Interviewer: The target is NAD(P)H-hydrate epimerase from Rhodobacterales: MRSLERAAIASGRISGLDLMERAGTGVVEAIGEAWPDFRTPADVPRHAVVLCGPGNNGGDGFVVARLLRRRGWKVTLYLYGDPERLPPDARTNHDRWRRIGTLSALPAAPDFSTADLVVDALFGLGLTRPLTGFGPIFSALATAGRPVLAIDLPSGRDADALPDSVGWPSAPCSLAVTFHREKPLHARLRAEGIGVIVKPIGL

The starting nanobody is: QLQLVESGGGLVQAGGSMRLSCAASGFTSTYALGWHRQAPGKQRELVAKILRRFTLYDDSVKGRFTISRDNTKNTVYLQMNSLKVEDTAVYYCAAQVYEDGQWRNYWGQGTQVTVSS

Folding the sequences together gives this model.
Amino acid sequence: MRSLERAAIASGRISGLDLMERAGTGVVEAIGEAWPDFRTPADVPRHAVVLCGPGNNGGDGFVVARLLRRRGWKVTLYLYGDPERLPPDARTNHDRWRRIGTLSALPAAPDFSTADLVVDALFGLGLTRPLTGFGPIFSALATAGRPVLAIDLPSGRDADALPDSVGWPSAPCSLAVTFHREKPLHARLRAEGIGVIVKPIGL
Amino acid sequence: QLQLVESGGGLVQAGGSMRLSCAASGFTSTYALGWHRQAPGKQRELVAKILRRFTLYDDSVKGRFTISRDNTKNTVYLQMNSLKVEDTAVYYCAAQVYEDGQWRNYWGQGTQVTVSS
């Protein structure tokens, strides 16, 4: 996956920023496909809580937040990590979000009680070790019982589904939205009863 | 002591209807309850899942199947209408629970649904 993205960018066929916009657009489309009731107008704006991590998965989260805000959602966005250390495309989309919404540091135990949807954009590909320190956040998500959409894969999971990763702490997940093609983990997620939607991004 | 017990399966003609029930006991909290199915020679796949008031359906059953939950009886139901031969499978009740920092799945023993033409 990352090799195909790099090749497309290096060739000049598409920018990394364009790929991120397409990824976030695909996530917003998947929300409406999975939960058609979210397309129906409501008396009170629906509330999305978006959890952005410090990498490009968080960048996709910033795109989703902006697009949901434009569609009339109330959006609460938390960032884990230093905004000054975001990768270039994620930084651009962080800046775009800041023009229309508030950025808050991710608290140890967020309140999800009013969320209609939580978007997990904390960590995607490249995780090689168990996450530490996220137990309270994952417990709060599980306790709230709200739908959780993972961008790419549930945070804390190993994309390759290697045996050594069994039992790693991970976020609850209702639906994973991945791009171009499934990763090995996605077959396991389907077997666990987690929805998986694959969105094209023009690769 | 955690148990999921399915009932309501059997033989039905194509175009017919059937209702599956799953009684859950011993669960103090669940993130989601749902139904999966496994056709011969295939992997187990999601059919429907319910989280409080939110539902998710596989595309192949959307519009034909309805999942519901009775919290007073701790029971989850799957109403299956307009059944097709392709719906023939063993149907499993599933509970998803987040415990001790880990995601755990609990499964029932399964109930056979056979749709004849």

Designer: All structures and binding effects here are computational predictions, with no experimental measurements behind them.

Interviewer: The first trial pairs Y31F with Y98V in the binder. Tyr31 lies against target Gly145 and Pro172 and hydrogen-bonds to Ser174 and the Arg146 backbone. Tyr98 covers target Phe138, Ser139 and Ala142 and bonds to the Ser170 backbone. What happens?

Designer: The pair ranks lower, so the starting design remains the current lead. No reliable pose emerges. Both hydroxyls and one ring are gone, but their effects can't be separated.

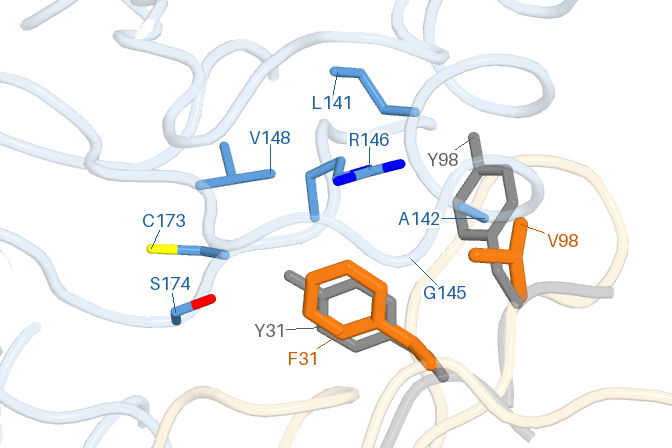
Y31F and Y98V near target Ala142, Gly145, Arg146 and Ser174, with old side chains gray, new ones orange and target residues blue. Dashes in these pictures mark polar contacts in a single prediction; some don't hold up in repeat predictions, and the text doesn't count them.

Interviewer: What about F54R with W103Y? Phe54 rests on target Phe38 and Pro147, and Trp103 on target Pro172.

Designer: Together they are predicted to impair binding, and the binder's placement is uncertain. Charged arginine may suit that nonpolar patch poorly, though the smaller ring at 103 could also matter.

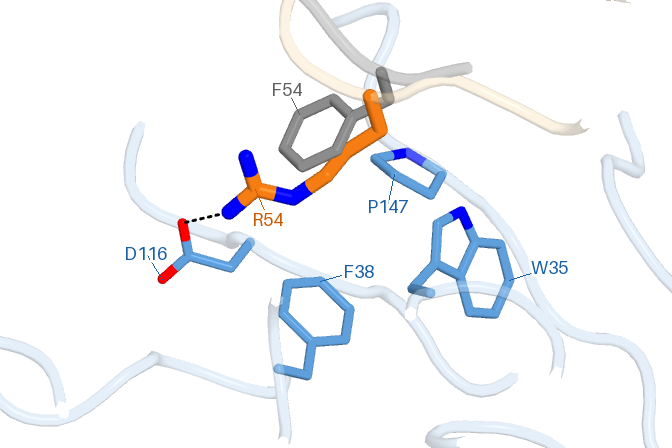
F54R beside target Trp35, Phe38, Asp116 and Pro147.

Interviewer: Next come L56M and G101Y. Leu56 contacts target Ala34, while Gly101 only grazes target Pro169 and Ser170.

Designer: This ranks higher and becomes the current lead. Tyr101 lies against target Gly135 and Pro169, while Met56 brushes target Ser174, Leu175 and Gly195. Binder Lys62 loses its bond to the target's Glu33 backbone. Added contact at 101 may help, but neither substitution is isolated.

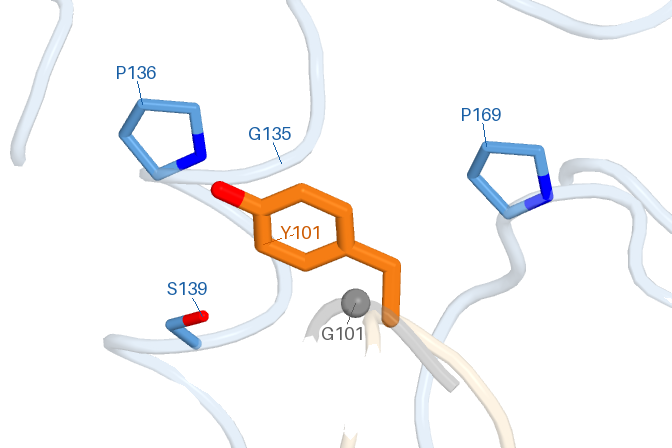
G101Y with target Gly135, Pro136, Ser139 and Pro169.

Interviewer: And Y31T, in CDR1? Tyr31 now touches target Ala142 and Pro172, still bonding to Ser174 and the Arg146 backbone.

Designer: It is predicted to improve binding greatly, and it is carried forward. Thr31 makes no stable target contact. However, binder Thr30 reaches target Gly145, and binder Met56 settles against target Trp35 and Leu175, although Tyr98 leaves target Ser139. Perhaps the bulky tyrosine, despite its own contacts, kept the other residues from seating well.

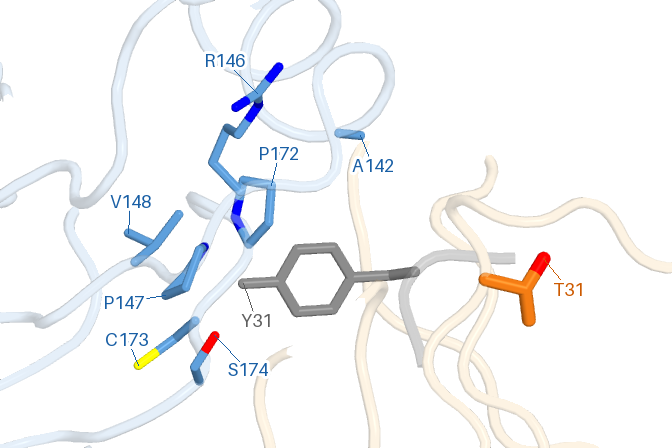
Y31T near target Ala142, Arg146, Pro172 and Ser174.

Interviewer: In CDR2, Lys49 hydrogen-bonds to the target's Gly193 backbone. How does K49Y fare?

Designer: It is computed to be unfavorable. Tyr49 touches and bonds to target Ser174 instead. Contacts shift elsewhere too, and the losses include binder Arg53's salt bridge to target Asp116. A slender, flexible lysine probably fits here with less disturbance than a rigid ring.

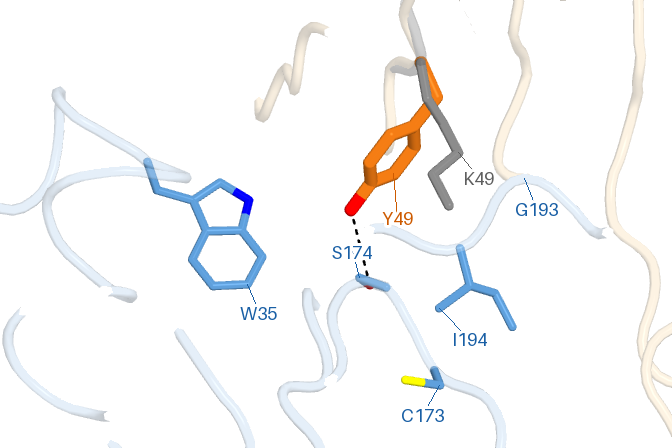
K49Y among target Trp35, Ser174 and Gly193.

Interviewer: In CDR3, Y98N comes with N105D. Tyr98 contacts target Phe138, Ala142 and Pro172 and bonds to the Ser170 backbone. Asn105 bonds to the target's Glu192 backbone.

Designer: That variant ranks far lower, without a dependable pose. Asparagine probably can't cover the ring's nonpolar patch, while aspartate gives up a hydrogen-bond donor and could put negative charge near a glutamate. Either might be responsible.

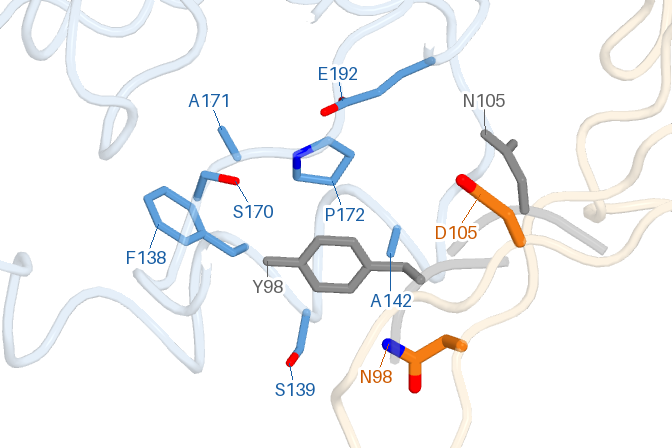
Y98N and N105D laid onto the earlier design's pose, near target Phe138, Ala142, Ser170, Pro172 and Glu192.

Interviewer: Binder Arg52 touches target Gly145 and Arg146, placing two positive charges close together. What does R52L do?

Designer: It is predicted to impair binding. Leu52 keeps the contact with target Arg146 but loses Gly145. Arginine's reach and its ability to bond to backbone oxygens may outweigh the repulsion.

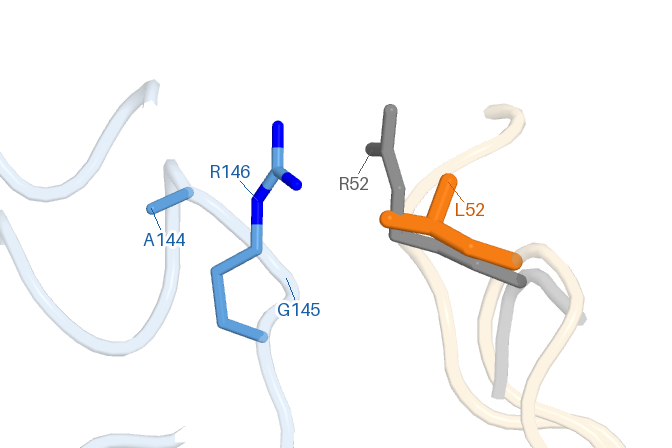
R52L beside target Ala144, Gly145 and Arg146.

Interviewer: Then L51K with R53K? Leu51 sits against target Gly145 and Arg146, and Arg53 forms the salt bridge to target Asp116.

Designer: The combination is computed to be strongly unfavorable, and its contacts can't be assigned with confidence. Lys51 would put a charge in a packed spot beside target Arg146, and Lys53 might bridge less well, but both explanations are inferences.

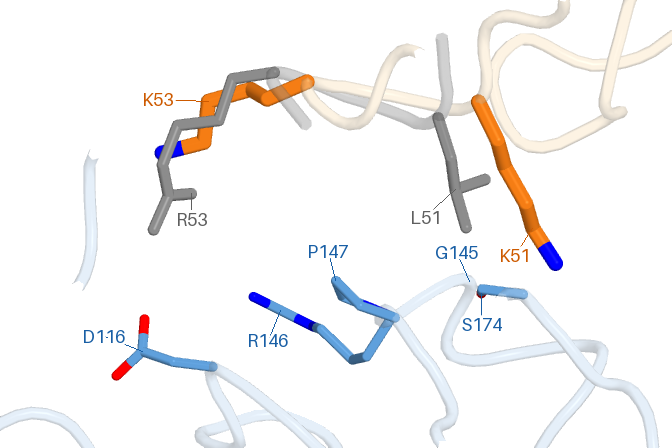
L51K and R53K with target Asp116, Gly145, Arg146 and Pro147.

Interviewer: Consider Y98L alone. Tyr98 still covers target Phe138, Ala142 and Pro172 and bonds to the Ser170 backbone.

Designer: It ranks far lower than the current lead. Leu98 touches the same three nonpolar residues but cannot make the hydrogen bond. Binder Arg52 also loses its packing against target Gly145, and binder Gln102 its bond to the target's Trp168 backbone. This site seems to need more than nonpolar contact, probably the ring, its hydroxyl or both.

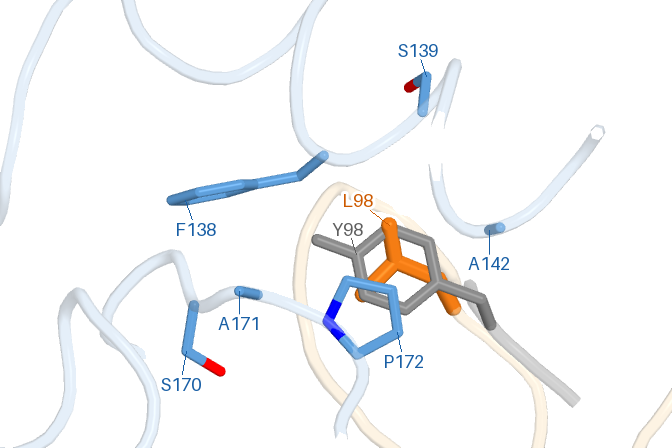
Y98L against target Phe138, Ala142, Ser170 and Pro172.

Interviewer: What of M56Q plus Q96W? Met56 contacts target Trp35, Ser174 and Leu175, and Gln96 bonds to the target's Glu192 backbone.

Designer: They are predicted to impair binding. Trp96 keeps that bond and adds contact with target Gly193, while Gln56 trades its packing for a bond to the target's Ser174 backbone. Binder Gln102 and Trp103 each lose a hydrogen bond. Lost nonpolar contact at 56 or extra bulk at 96 could explain it.

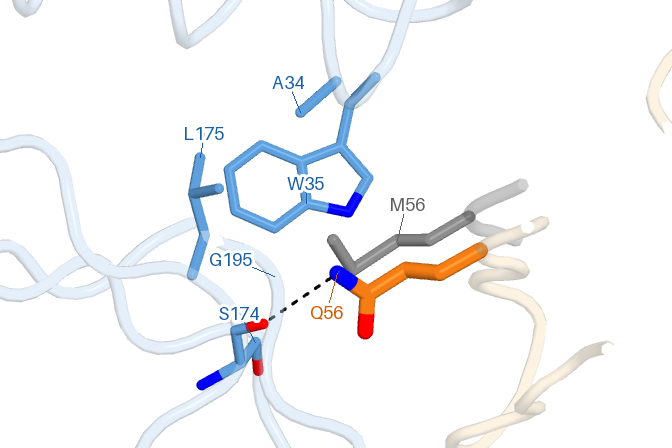
M56Q near target Trp35, Ser174 and Leu175.

Interviewer: How about L51F, where leucine lies against target Gly145 and Arg146?

Designer: It is computed to be highly unfavorable. With no trustworthy pose, I can only infer that the space against this target loop is too tight for a ring.

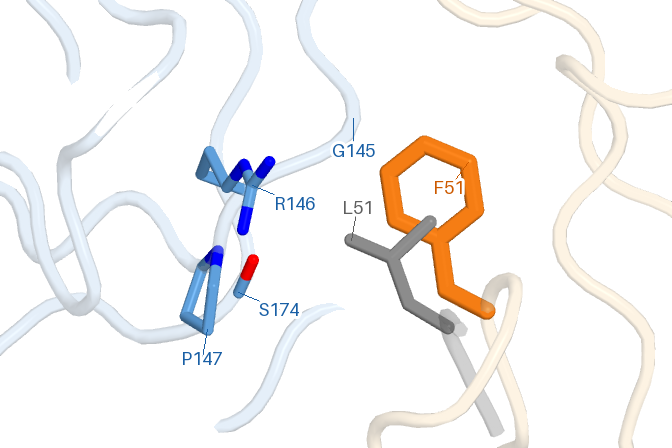
L51F beside target Gly145, Arg146, Pro147 and Ser174.

Interviewer: Binder Tyr101 touches target Gly135 and Pro169 and shares a backbone-to-backbone hydrogen bond with Ser170. What follows from Y101S?

Designer: It ranks about the same, so the current lead keeps tyrosine. Ser101 loses target Gly135 but retains Pro169 and the backbone bond, which needs no particular side chain. That suggests a ring is dispensable here.

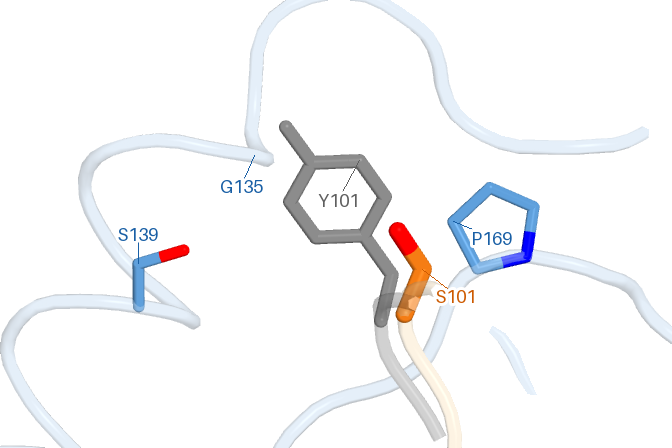
Y101S with target Gly135, Ser139 and Pro169.

Interviewer: And W103M? Trp103 rests on target Pro172 and bonds to the Cys173 backbone.

Designer: This substitution is predicted to improve binding and joins the current lead. Met103 keeps the proline contact without the bond. Binder Lys49 gains a bond to the target's Ser174 backbone, and binder Arg52 swaps packing against target Gly145 for a bond to its backbone. A smaller, flexible side chain may let CDR2 settle better.

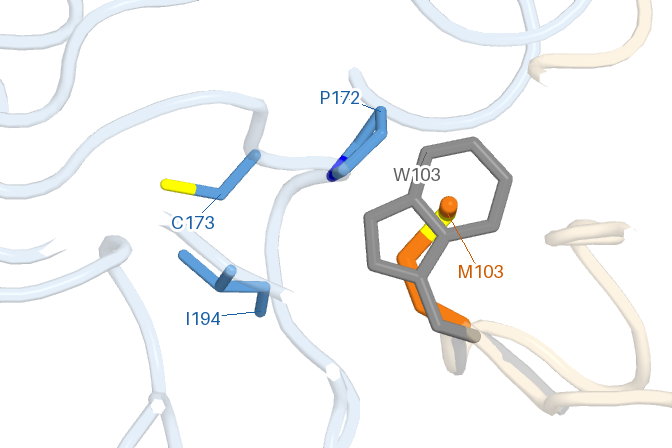
W103M near target Pro172, Cys173 and Ile194.

Interviewer: Binder Leu51 now contacts target Gly145, Arg146 and Pro147. How does L51I compare?

Designer: It ranks lower. Ile51 keeps target Arg146 and Pro147 but loses Gly145. Neighboring Arg52 now packs against that glycine, giving up its bonds to the target's Ala144 and Gly145 backbones. Since the size is unchanged, branching nearer the backbone is the likely problem.

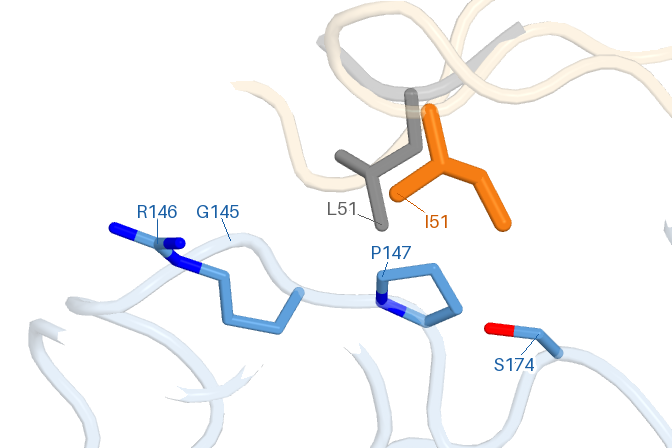
L51I against target Gly145, Arg146 and Pro147.

Interviewer: M56L restores the starting residue where methionine touches target Trp35, Ser174 and Leu175. What is the result?

Designer: Predicted binding is essentially unchanged, and Met56 stays. Leu56 contacts target Ala34, Trp35 and Ser174, while binder Lys49 loses its bond to that serine and binder Tyr98 regains target Ser139. Either nonpolar side chain appears to serve.

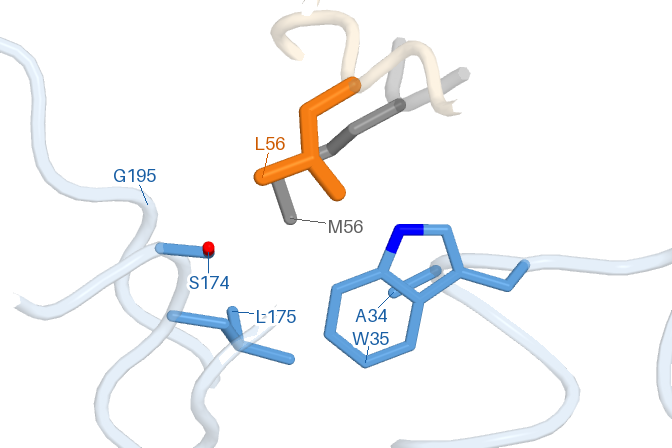
M56L among target Ala34, Trp35, Ser174 and Leu175.

Interviewer: What about F54Y with Y101F? Phe54 rests on target Phe38 and Pro147. Tyr101 touches target Gly135 and Pro169, with the backbone bond to Ser170.

Designer: The pair is computed to be favorable, and both are kept. Phe101 preserves its predecessor's contacts. Tyr54 does too, while also reaching target Asp37 and Asp116 and hydrogen-bonding to the latter. Binder Arg53 gains a salt bridge to target Asp37, though binder His36 leaves target Gly193. The new hydroxyl plausibly suits this acidic edge, but neither substitution is tested alone.

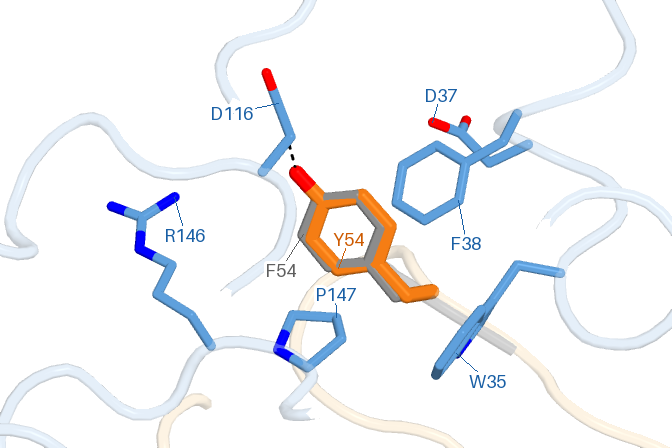
F54Y with target Asp37, Phe38, Asp116 and Pro147.

Interviewer: Which design ranks highest overall?

Designer: The one carrying Y31T, F54Y, L56M, G101F and W103M, which ranks far higher than the start and has a confidently predicted interface: QLQLVESGGGLVQAGGSMRLSCAASGFTSTTALGWHRQAPGKQRELVAKILRRYTMYDDSVKGRFTISRDNTKNTVYLQMNSLKVEDTAVYYCAAQVYEDFQMRNYWGQGTQVTVSS

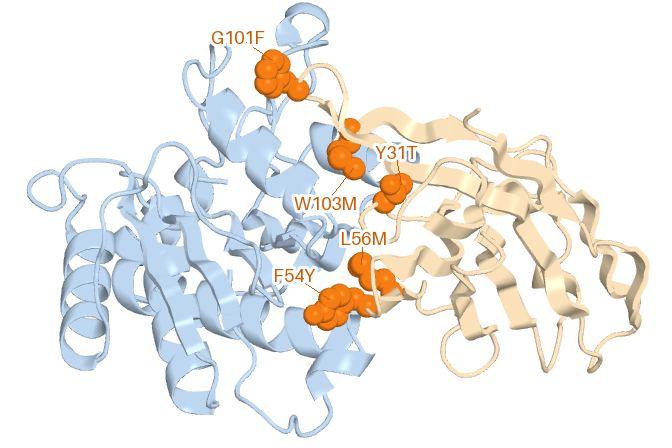
The whole final complex, with the target pale blue, the binder pale orange and side chains that differ from the start as orange spheres.

Interviewer: So what does this target want from a binder?

Designer: The predictions favor an interface carried by CDR2 and CDR3, combining nonpolar contact with hydrogen bonds to exposed target backbone.

In CDR2, they favor long, flexible donors at 49 and 52: lysine for the target's Ser174 and Gly193 backbones, and arginine for those of Ala144 and Gly145. Leucine at 51 fits the target loop from Gly145 to Pro147. Binder Arg53 and Tyr54 meet target Asp37 and Asp116, with the ring lying on Phe38 and Pro147. Position 56 takes methionine or leucine against target Trp35.

In CDR3, they favor tyrosine at 98, covering target Phe138, Ala142 and Pro172 while bonding to the Ser170 backbone, and methionine over tryptophan at 103. Binder Gln96 and Asn105 offer amides to the target's Glu192 backbone, and position 101 is fairly tolerant.

They argue against tyrosine at 31, where the smaller threonine does far better, and against tyrosine at 49, phenylalanine or isoleucine at 51, and leucine at 52 or 98.